Q: The target is a YopX protein domain-containing protein from Bacillus, and the binder is a 63-residue minibinder.

Target sequence: MREIKFRAWVLQDEVDGEYIAAEYMEDDVESFHDPLYEHKQGNIVLMQFIEQKDSDGNEIYEGDVVTWYNPMIETGERMTGVVVYDTKQATYKKCPINLYKANAGDGGYTGFEFRWYDNVKVLGNIYENPELLQNQTK

Starting binder: GISEEDVNEAIEIAKEKYPDEDWSDEVLEKLKKFSERVGARGKFDPEEAVDSFVFVKKVMALQ

Backbone model:
């Protein structure tokens, strides 16, 4: 059976019948009465577990910022990107930072499919670690 | 590692499956090195290696 689970970045949190601004990650999505409704309203961002773990055993989710090995690079320099779901190809990809930032927003992504040789490492995610998208000195 | 026979099979698959791609000696040397690197990280499948090489090369050109 596939392991289907999510985490949620909370943008609006309901307190006593009123929505207030929030900024936190909720790992227990079952705590929401109707997580699909909240997602549809833009109150939370659902991120799916991609059913893979990184080289340190960390679960990999949509929106994670990761590094991985690219055998095309002779110096062994690692790539960095955002874990995305490409709706046009129905697959998860590692989208390099510059391509992620330049994305057209149509549901498709240019990026690297997950491969056995990747040696993926999770650095953080785009919501808790937005600074990872701004590393322009490297 | 991988054998010379494995590399030769990858080259044959590359030319047959992707005939419109550039398979100059320079590119084939890169495919060989790519294959050796992925083969060091797990079980080697020549067709999967060629598919990965072509795809990775394409994505890097757009980066």
């Amino acid at each position: 059976m596939r392991e289907i689970k999510f985490r949620a970045w909370v943008l609006q949190d309901e307190v006593d019948g009123e929505y207030i601004a929030a900024e936190y990650m909720e790992d227990d999505v079952e705590s929401f009465h109707d997580p699909l409704y909240e997602h549809k309203q833009g109150n939370i961002v659902l991120m799916q577990f991609i059913e893979q773990k990184d080289s340190d055993g960390n679960e990999i989710y949509e929106g994670d910022v990761v590094t991985w090995y690219n055998p095309m690079i002779e110096t062994g320099e690692r790539m960095t990107g955002v874990v995305v779901y490409d709706t046009k190809q129905a697959t998860y990809k590692k989208c390099p930072i510059n391509l992620y930032k330049a994305n057209a927003g149509d549901g498709g992504y240019t990026g690297f499919e997950f491969r056995w040789y990747d040696n993926v490492k999770v650095l953080g995610n785009i919501y808790e670690n937005p600074e990872l998208l701004q590393n322009q000195t490297k | 590692g991988i054998s010379e026979e494995d590399v030769n099979e990858a080259i044959e698959i590359a030319k047959e499956k992707y005939p419109d791609e550039d398979w100059s000696d320079e590119v084939l040397e890169k495919l060989k090195k790519f294959s050796e690197r992925v083969g060091a990280r797990g079980k080697f499948d020549p067709e999967e290696a060629v598919d990965s090489f072509v795809f990775v090369k394409k994505v890097m050109a757009l980066q």

Where do they meet?

A: The site is mostly loops, notably target residues Y69 to E74 and T110 to Y117. The binder faces them with F34, R37, V38 and R41 on helix 2, and S52, F53, F55, V56, K57, V59 and M60 on helix 3. Below, positions up to 63 are the binder's and higher ones the target's. All structures and binding effects here are computed, not measured.

Q: Does the F53Q mutant bind better or worse than the starting design?

A: Far worse, by prediction. F53 on helix 3 rests against the target's M72, and with glutamine the binder has no reliable placement. That methionine probably needs a nonpolar partner, though the ring may also support the binder's fold.

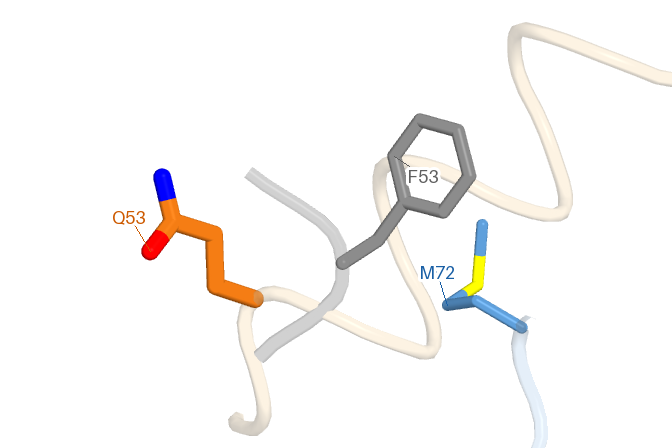
F53Q beside target M72, with the old side chain gray, the new one orange and target residues blue. The close-ups each come from a single predicted structure, whose polar contacts are dashed; some don't hold up in repeat predictions, and the text doesn't count them.

Q: Does R41M make this a weaker binder?

A: No, it is predicted to be stronger, and becomes the current lead. On helix 2, arginine touches only the target's Y69, while methionine reaches Y117 too. A flexible, uncharged chain seems to suit these two aromatic rings.

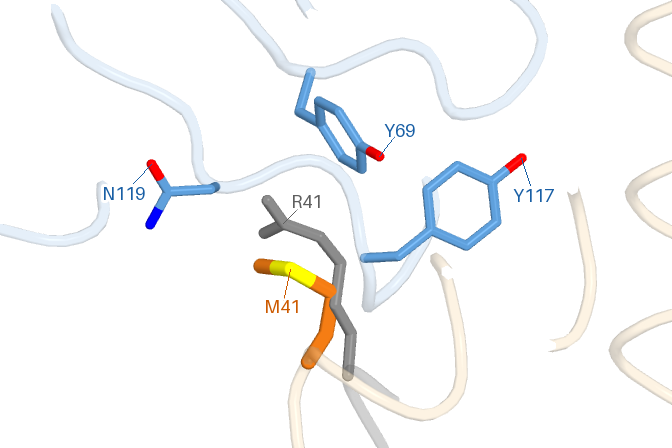
R41M with target Y69, Y117 and N119.

Q: Is R37K/V56A worse at binding the target than the current lead?

A: Yes, it is predicted to be worse. R37 hydrogen-bonds to the backbone of target P71 and forms a salt bridge with E74; lysine gives up both and lies against Y69. On helix 3, alanine at 56 keeps target F112 but trades M72 for P71. A new salt bridge from binder E48 to R115 apparently cannot compensate, and either mutation could be responsible.

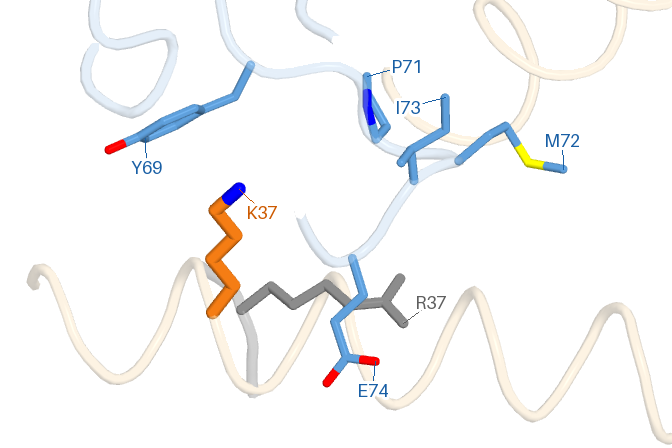
R37K with target Y69, P71 and E74.

Q: How does F55D/V59I affect the bound state?

A: The modelled bound state is greatly stabilised, making this the current lead. On helix 3, F55 lies against target F112 and E113; aspartate instead forms a salt bridge with R115, despite sitting near the negative E113. I59 keeps valine's contacts with G111 and F112 using a larger side chain, and binder S52 gains a hydrogen bond to Y117. Charge pairing and fuller packing may both help, but their shares cannot be separated.

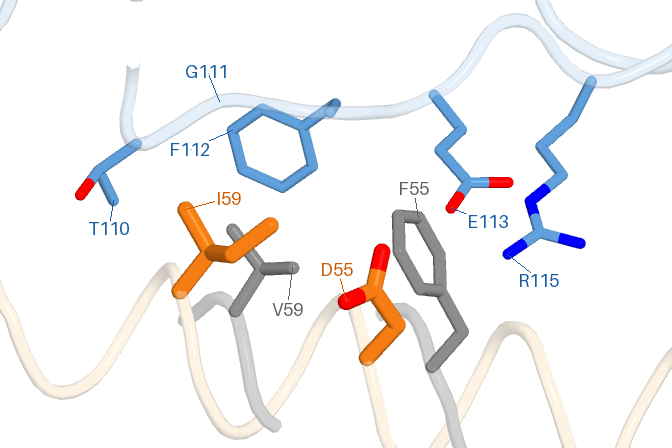
F55D/V59I with target G111, F112, E113 and R115.

Q: Should I worry about what F34M does to binding?

A: Yes, binding is predicted to worsen sharply. F34 on helix 2 covers target P71 and M72. Methionine keeps M72 but shifts from P71 to E74, while binder R37 loses its E74 salt bridge and gains backbone hydrogen bonds. Aromatic rings stack well on proline, which may be what methionine cannot replace.

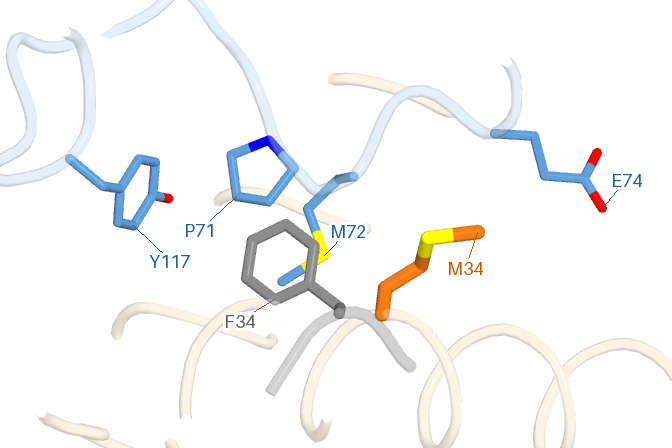
F34M with target P71, M72 and E74.

Q: Is V38K/S52K worse at binding than the current lead?

A: Yes, far worse in the prediction, with no dependable bound arrangement. V38 sits among target P71, W116 and Y117, while S52 hydrogen-bonds to Y117 and touches R115. One lysine would put charge in a nonpolar patch, and the other would approach a positive arginine. Either could be damaging.

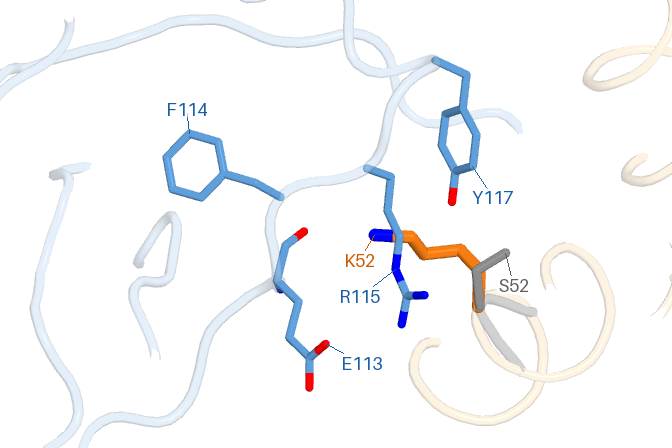
S52K, laid onto the earlier design's pose, with target E113, R115 and Y117.

Q: Suppose I'm considering ordering V38I/V56D. Does it bind better or worse?

A: Better; predicted binding improves, and it becomes the current lead. I38 keeps valine's three partners with one more carbon. D56 leaves target M72, stays against F112, hydrogen-bonds to N70 and takes over the R115 salt bridge from binder D55. Binder S52 switches its hydrogen bond from Y117 to R115, and M60 reaches target M79. The polar partners plausibly reward aspartate, although isoleucine may contribute too.

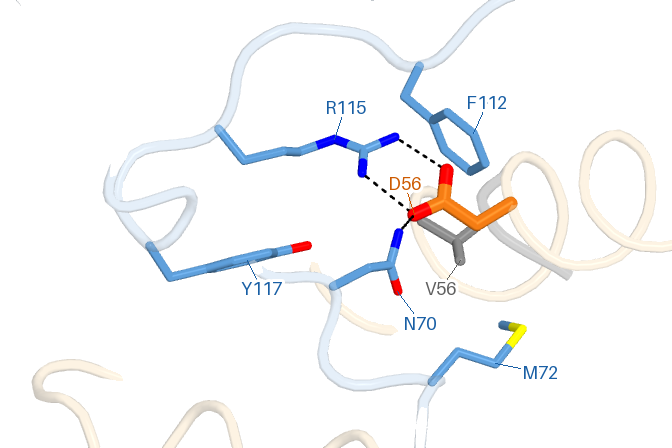
V56D with target N70, M72, F112 and R115.

Q: Does D56V/I59L weaken binding?

A: Yes, weaker binding is expected. Valine at 56 regains target M72 but cannot bond to N70 or R115, and the salt bridge returns to binder D55. Leucine at 59 keeps G111 and F112 but misses T110, and binder M60 slips off M72 and F112. This fits a useful role for D56, without isolating it from the altered packing at 59.

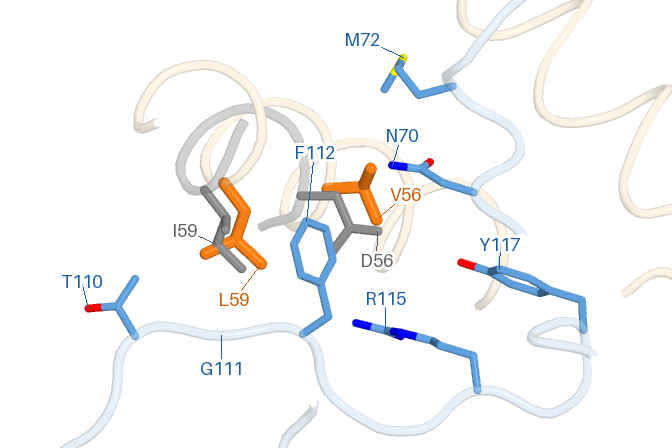
D56V/I59L with target N70, T110, F112 and R115.

Q: Is G42A/K43D a poorer binder than the current lead?

A: Yes, it is computed to be poorer. Both positions lie in the loop after helix 2. G42 only grazes target W116, whereas alanine meets Y117. K43 leans on W116, whereas aspartate makes a backbone hydrogen bond to it. Binder M41, however, loses W116, and S52 loses its hydrogen bond to R115. The loop may gain its contacts at its neighbours' expense.

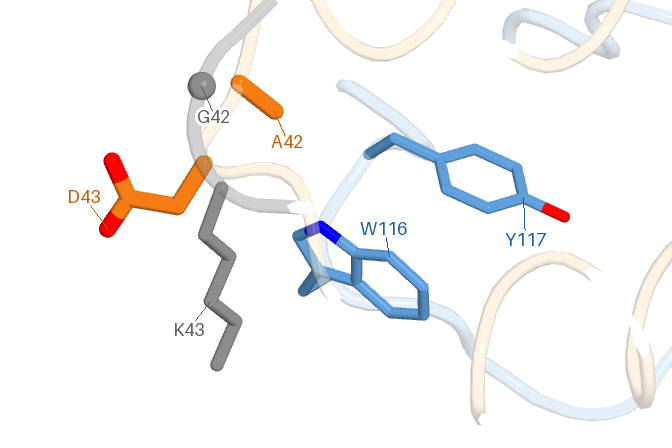
G42A/K43D with target W116 and Y117.

Q: What is the impact of I38T/D56P on the bound state?

A: It is heavily destabilised in the model, and no convincing complex emerges. Threonine brings a hydroxyl to where I38 meets target P71, W116 and Y117. Proline removes the carboxylate that engages N70 and R115, and may distort helix 3. Each is a plausible cause.

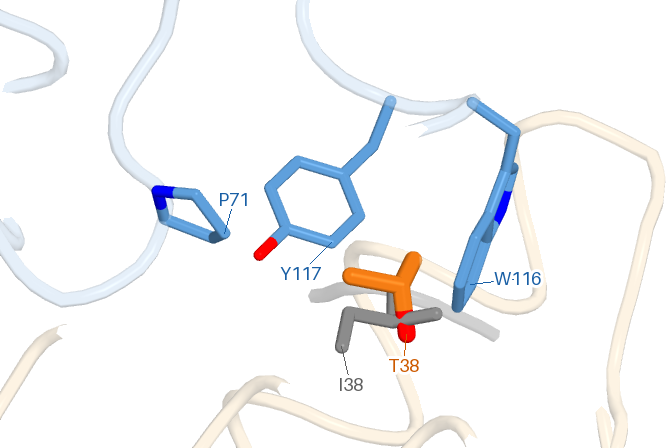
I38T with target P71, W116 and Y117.

Q: Is K43V any cause for concern?

A: No, it seems to leave predicted binding alone, so the current lead keeps K43. Lysine rests on target W116, while valine hardly reaches it, and binder E48 gains a hydrogen bond to that tryptophan. This loop contact appears dispensable, or easily offset.

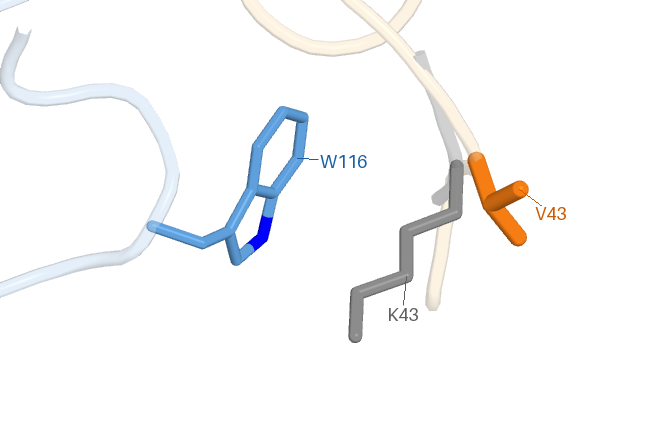
K43V with target W116.

Q: Does M60E/L62Q bind less well than the current lead?

A: Yes, by prediction. M60 on helix 3 nestles among target N70, M72, I73, M79 and F112, whereas glutamate merely brushes M72. L62 has only glancing contact with L99 and T110, and glutamine adds a hydrogen bond to T110. Binder D56 also loses its bond to N70. The likeliest reading is that one new polar contact cannot repay the loss of methionine's broad packing.

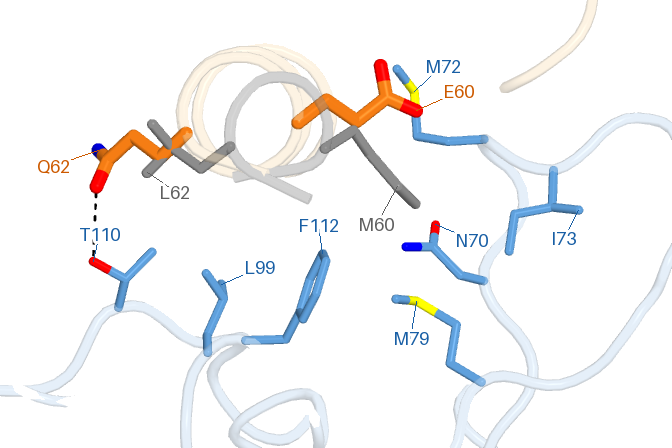
M60E/L62Q with target M72, M79, T110 and F112.

Q: If I order I38W/D56S, should I expect better or worse binding?

A: Worse; predicted binding drops steeply. Tryptophan at 38 keeps target W116 and Y117 but loses P71, perhaps because it is too bulky. Serine at 56 still hydrogen-bonds to N70 and adds M72, but has no charge for R115, which pairs with binder E48 instead. Both shape and charge change, so neither alone can be blamed.

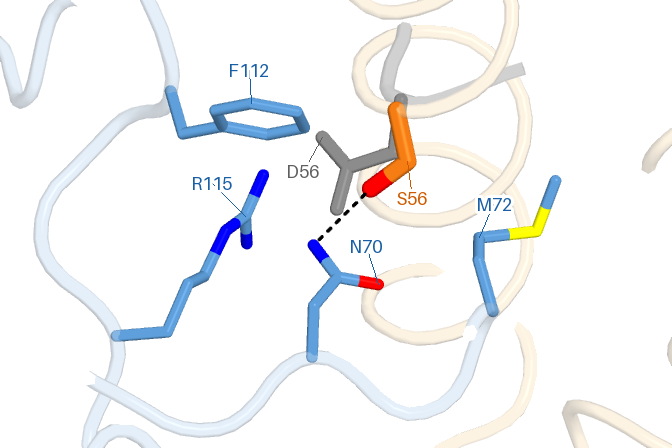
D56S with target N70, M72, F112 and R115.

Q: Does I38F alone make the binder weaker?

A: Yes, it is modelled as weaker. Like tryptophan, phenylalanine holds target W116 and Y117 but lets go of P71, and binder K57 loses M72. As a single mutation, it suggests that being hydrophobic is not enough here: a compact, branched side chain fits all three partners better than a ring.

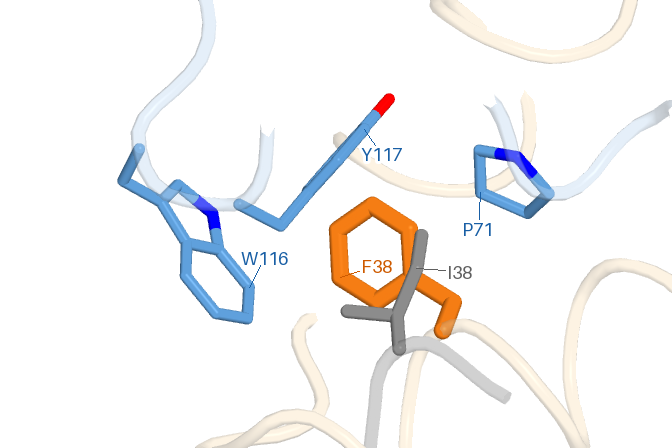
I38F with target P71, W116 and Y117.

Q: Is I38G/F53V worse at binding the target than the current lead?

A: Yes, it is predicted to be far worse, and its position on the target is uncertain. Glycine removes the side chain that meets target P71, W116 and Y117, and may loosen helix 2. Valine shortens the residue that reaches M72. Packing probably suffers on both helices.

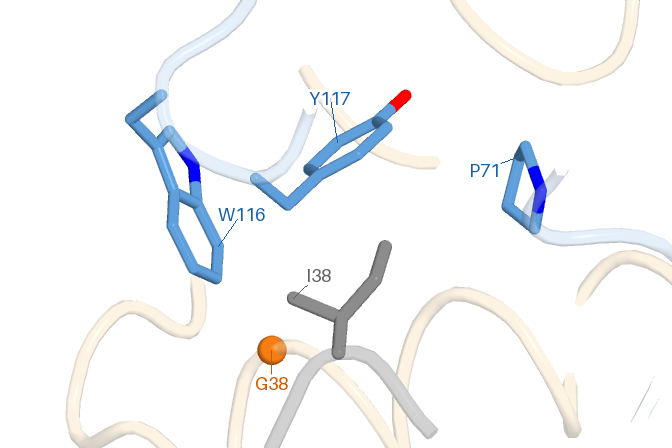
I38G with target P71, W116 and Y117.

Q: How would you characterise the bound state with D6E/D56N?

A: It is predicted to be destabilised. Position 6, on helix 1, has no lasting target contact with either residue. Asparagine at 56 keeps the N70 hydrogen bond and F112 contact and adds M72, but loses the R115 salt bridge; binder S52 also loses its bond to R115. That points to the charge at 56, though an indirect effect of D6E remains possible.

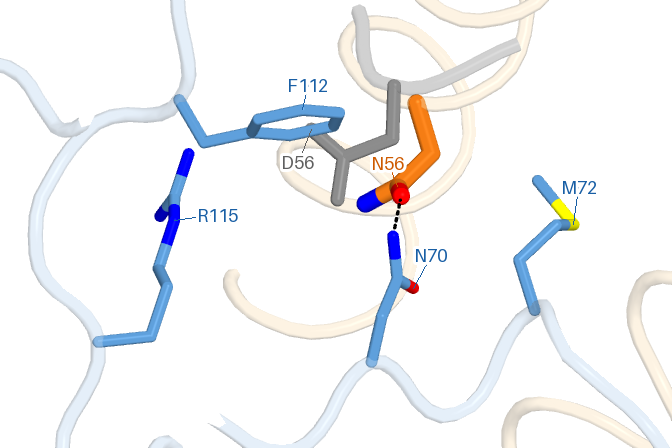
D56N with target N70, M72, F112 and R115.

Q: Should I be concerned about M41F?

A: No, predicted binding is about the same, and the current lead keeps M41. Phenylalanine touches the same target residues as methionine: Y69, W116 and Y117. This aromatic surface seems to accept either a flexible nonpolar chain or a ring.

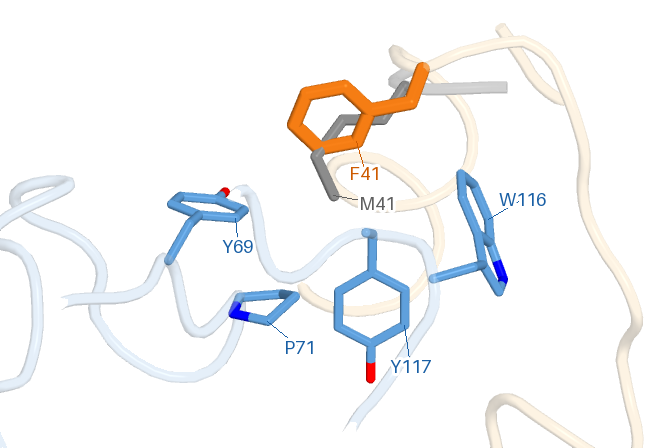
M41F with target Y69, W116 and Y117.

Q: Which design is best overall?

A: The one carrying V38I/R41M/F55D/V56D/V59I. It is predicted to bind far better than the start, with a confidently modelled interface.

Final binder: GISEEDVNEAIEIAKEKYPDEDWSDEVLEKLKKFSERIGAMGKFDPEEAVDSFVDDKKIMALQ

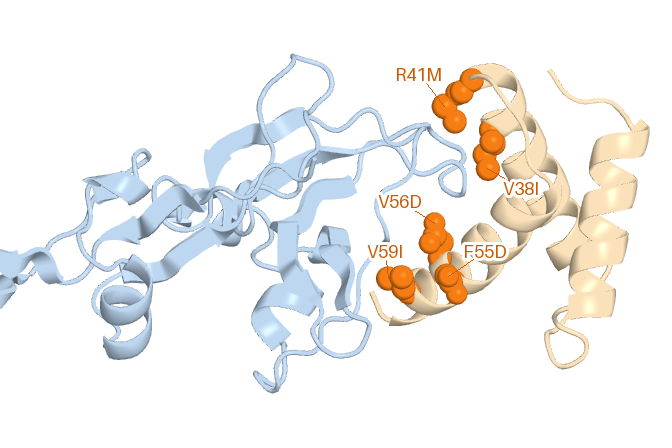
The whole final complex, with the target pale blue, the binder pale orange and side chains that differ from the start as orange spheres.

Q: What does this target want from a binder?

A: On helix 2, the predictions favor shaped nonpolar packing: an aromatic F34 against target P71 and M72, a compact branched residue such as I38 among P71, W116 and Y117, and methionine or phenylalanine at 41. Single mutants support each of these. R37, which bonds to the target backbone, also looks worth keeping.

On helix 3, they favor F53 against target M72, I59 along T110 to F112, and M60 in the patch around M72 and M79. Beside that packing they favor a polar group of S52, D55 and D56, with D56 engaging both N70 and R115. Apart from F53, these preferences come from paired mutations and are less certain.

They argue against rings, polar residues or glycine at 38, lysine at 52, glutamate at 60, and giving up the charge at 56 or the phenylalanines at 34 and 53. Loop position 43 tolerates valine, but new contacts at the edges bring no predicted gain in mutants that also lose established ones.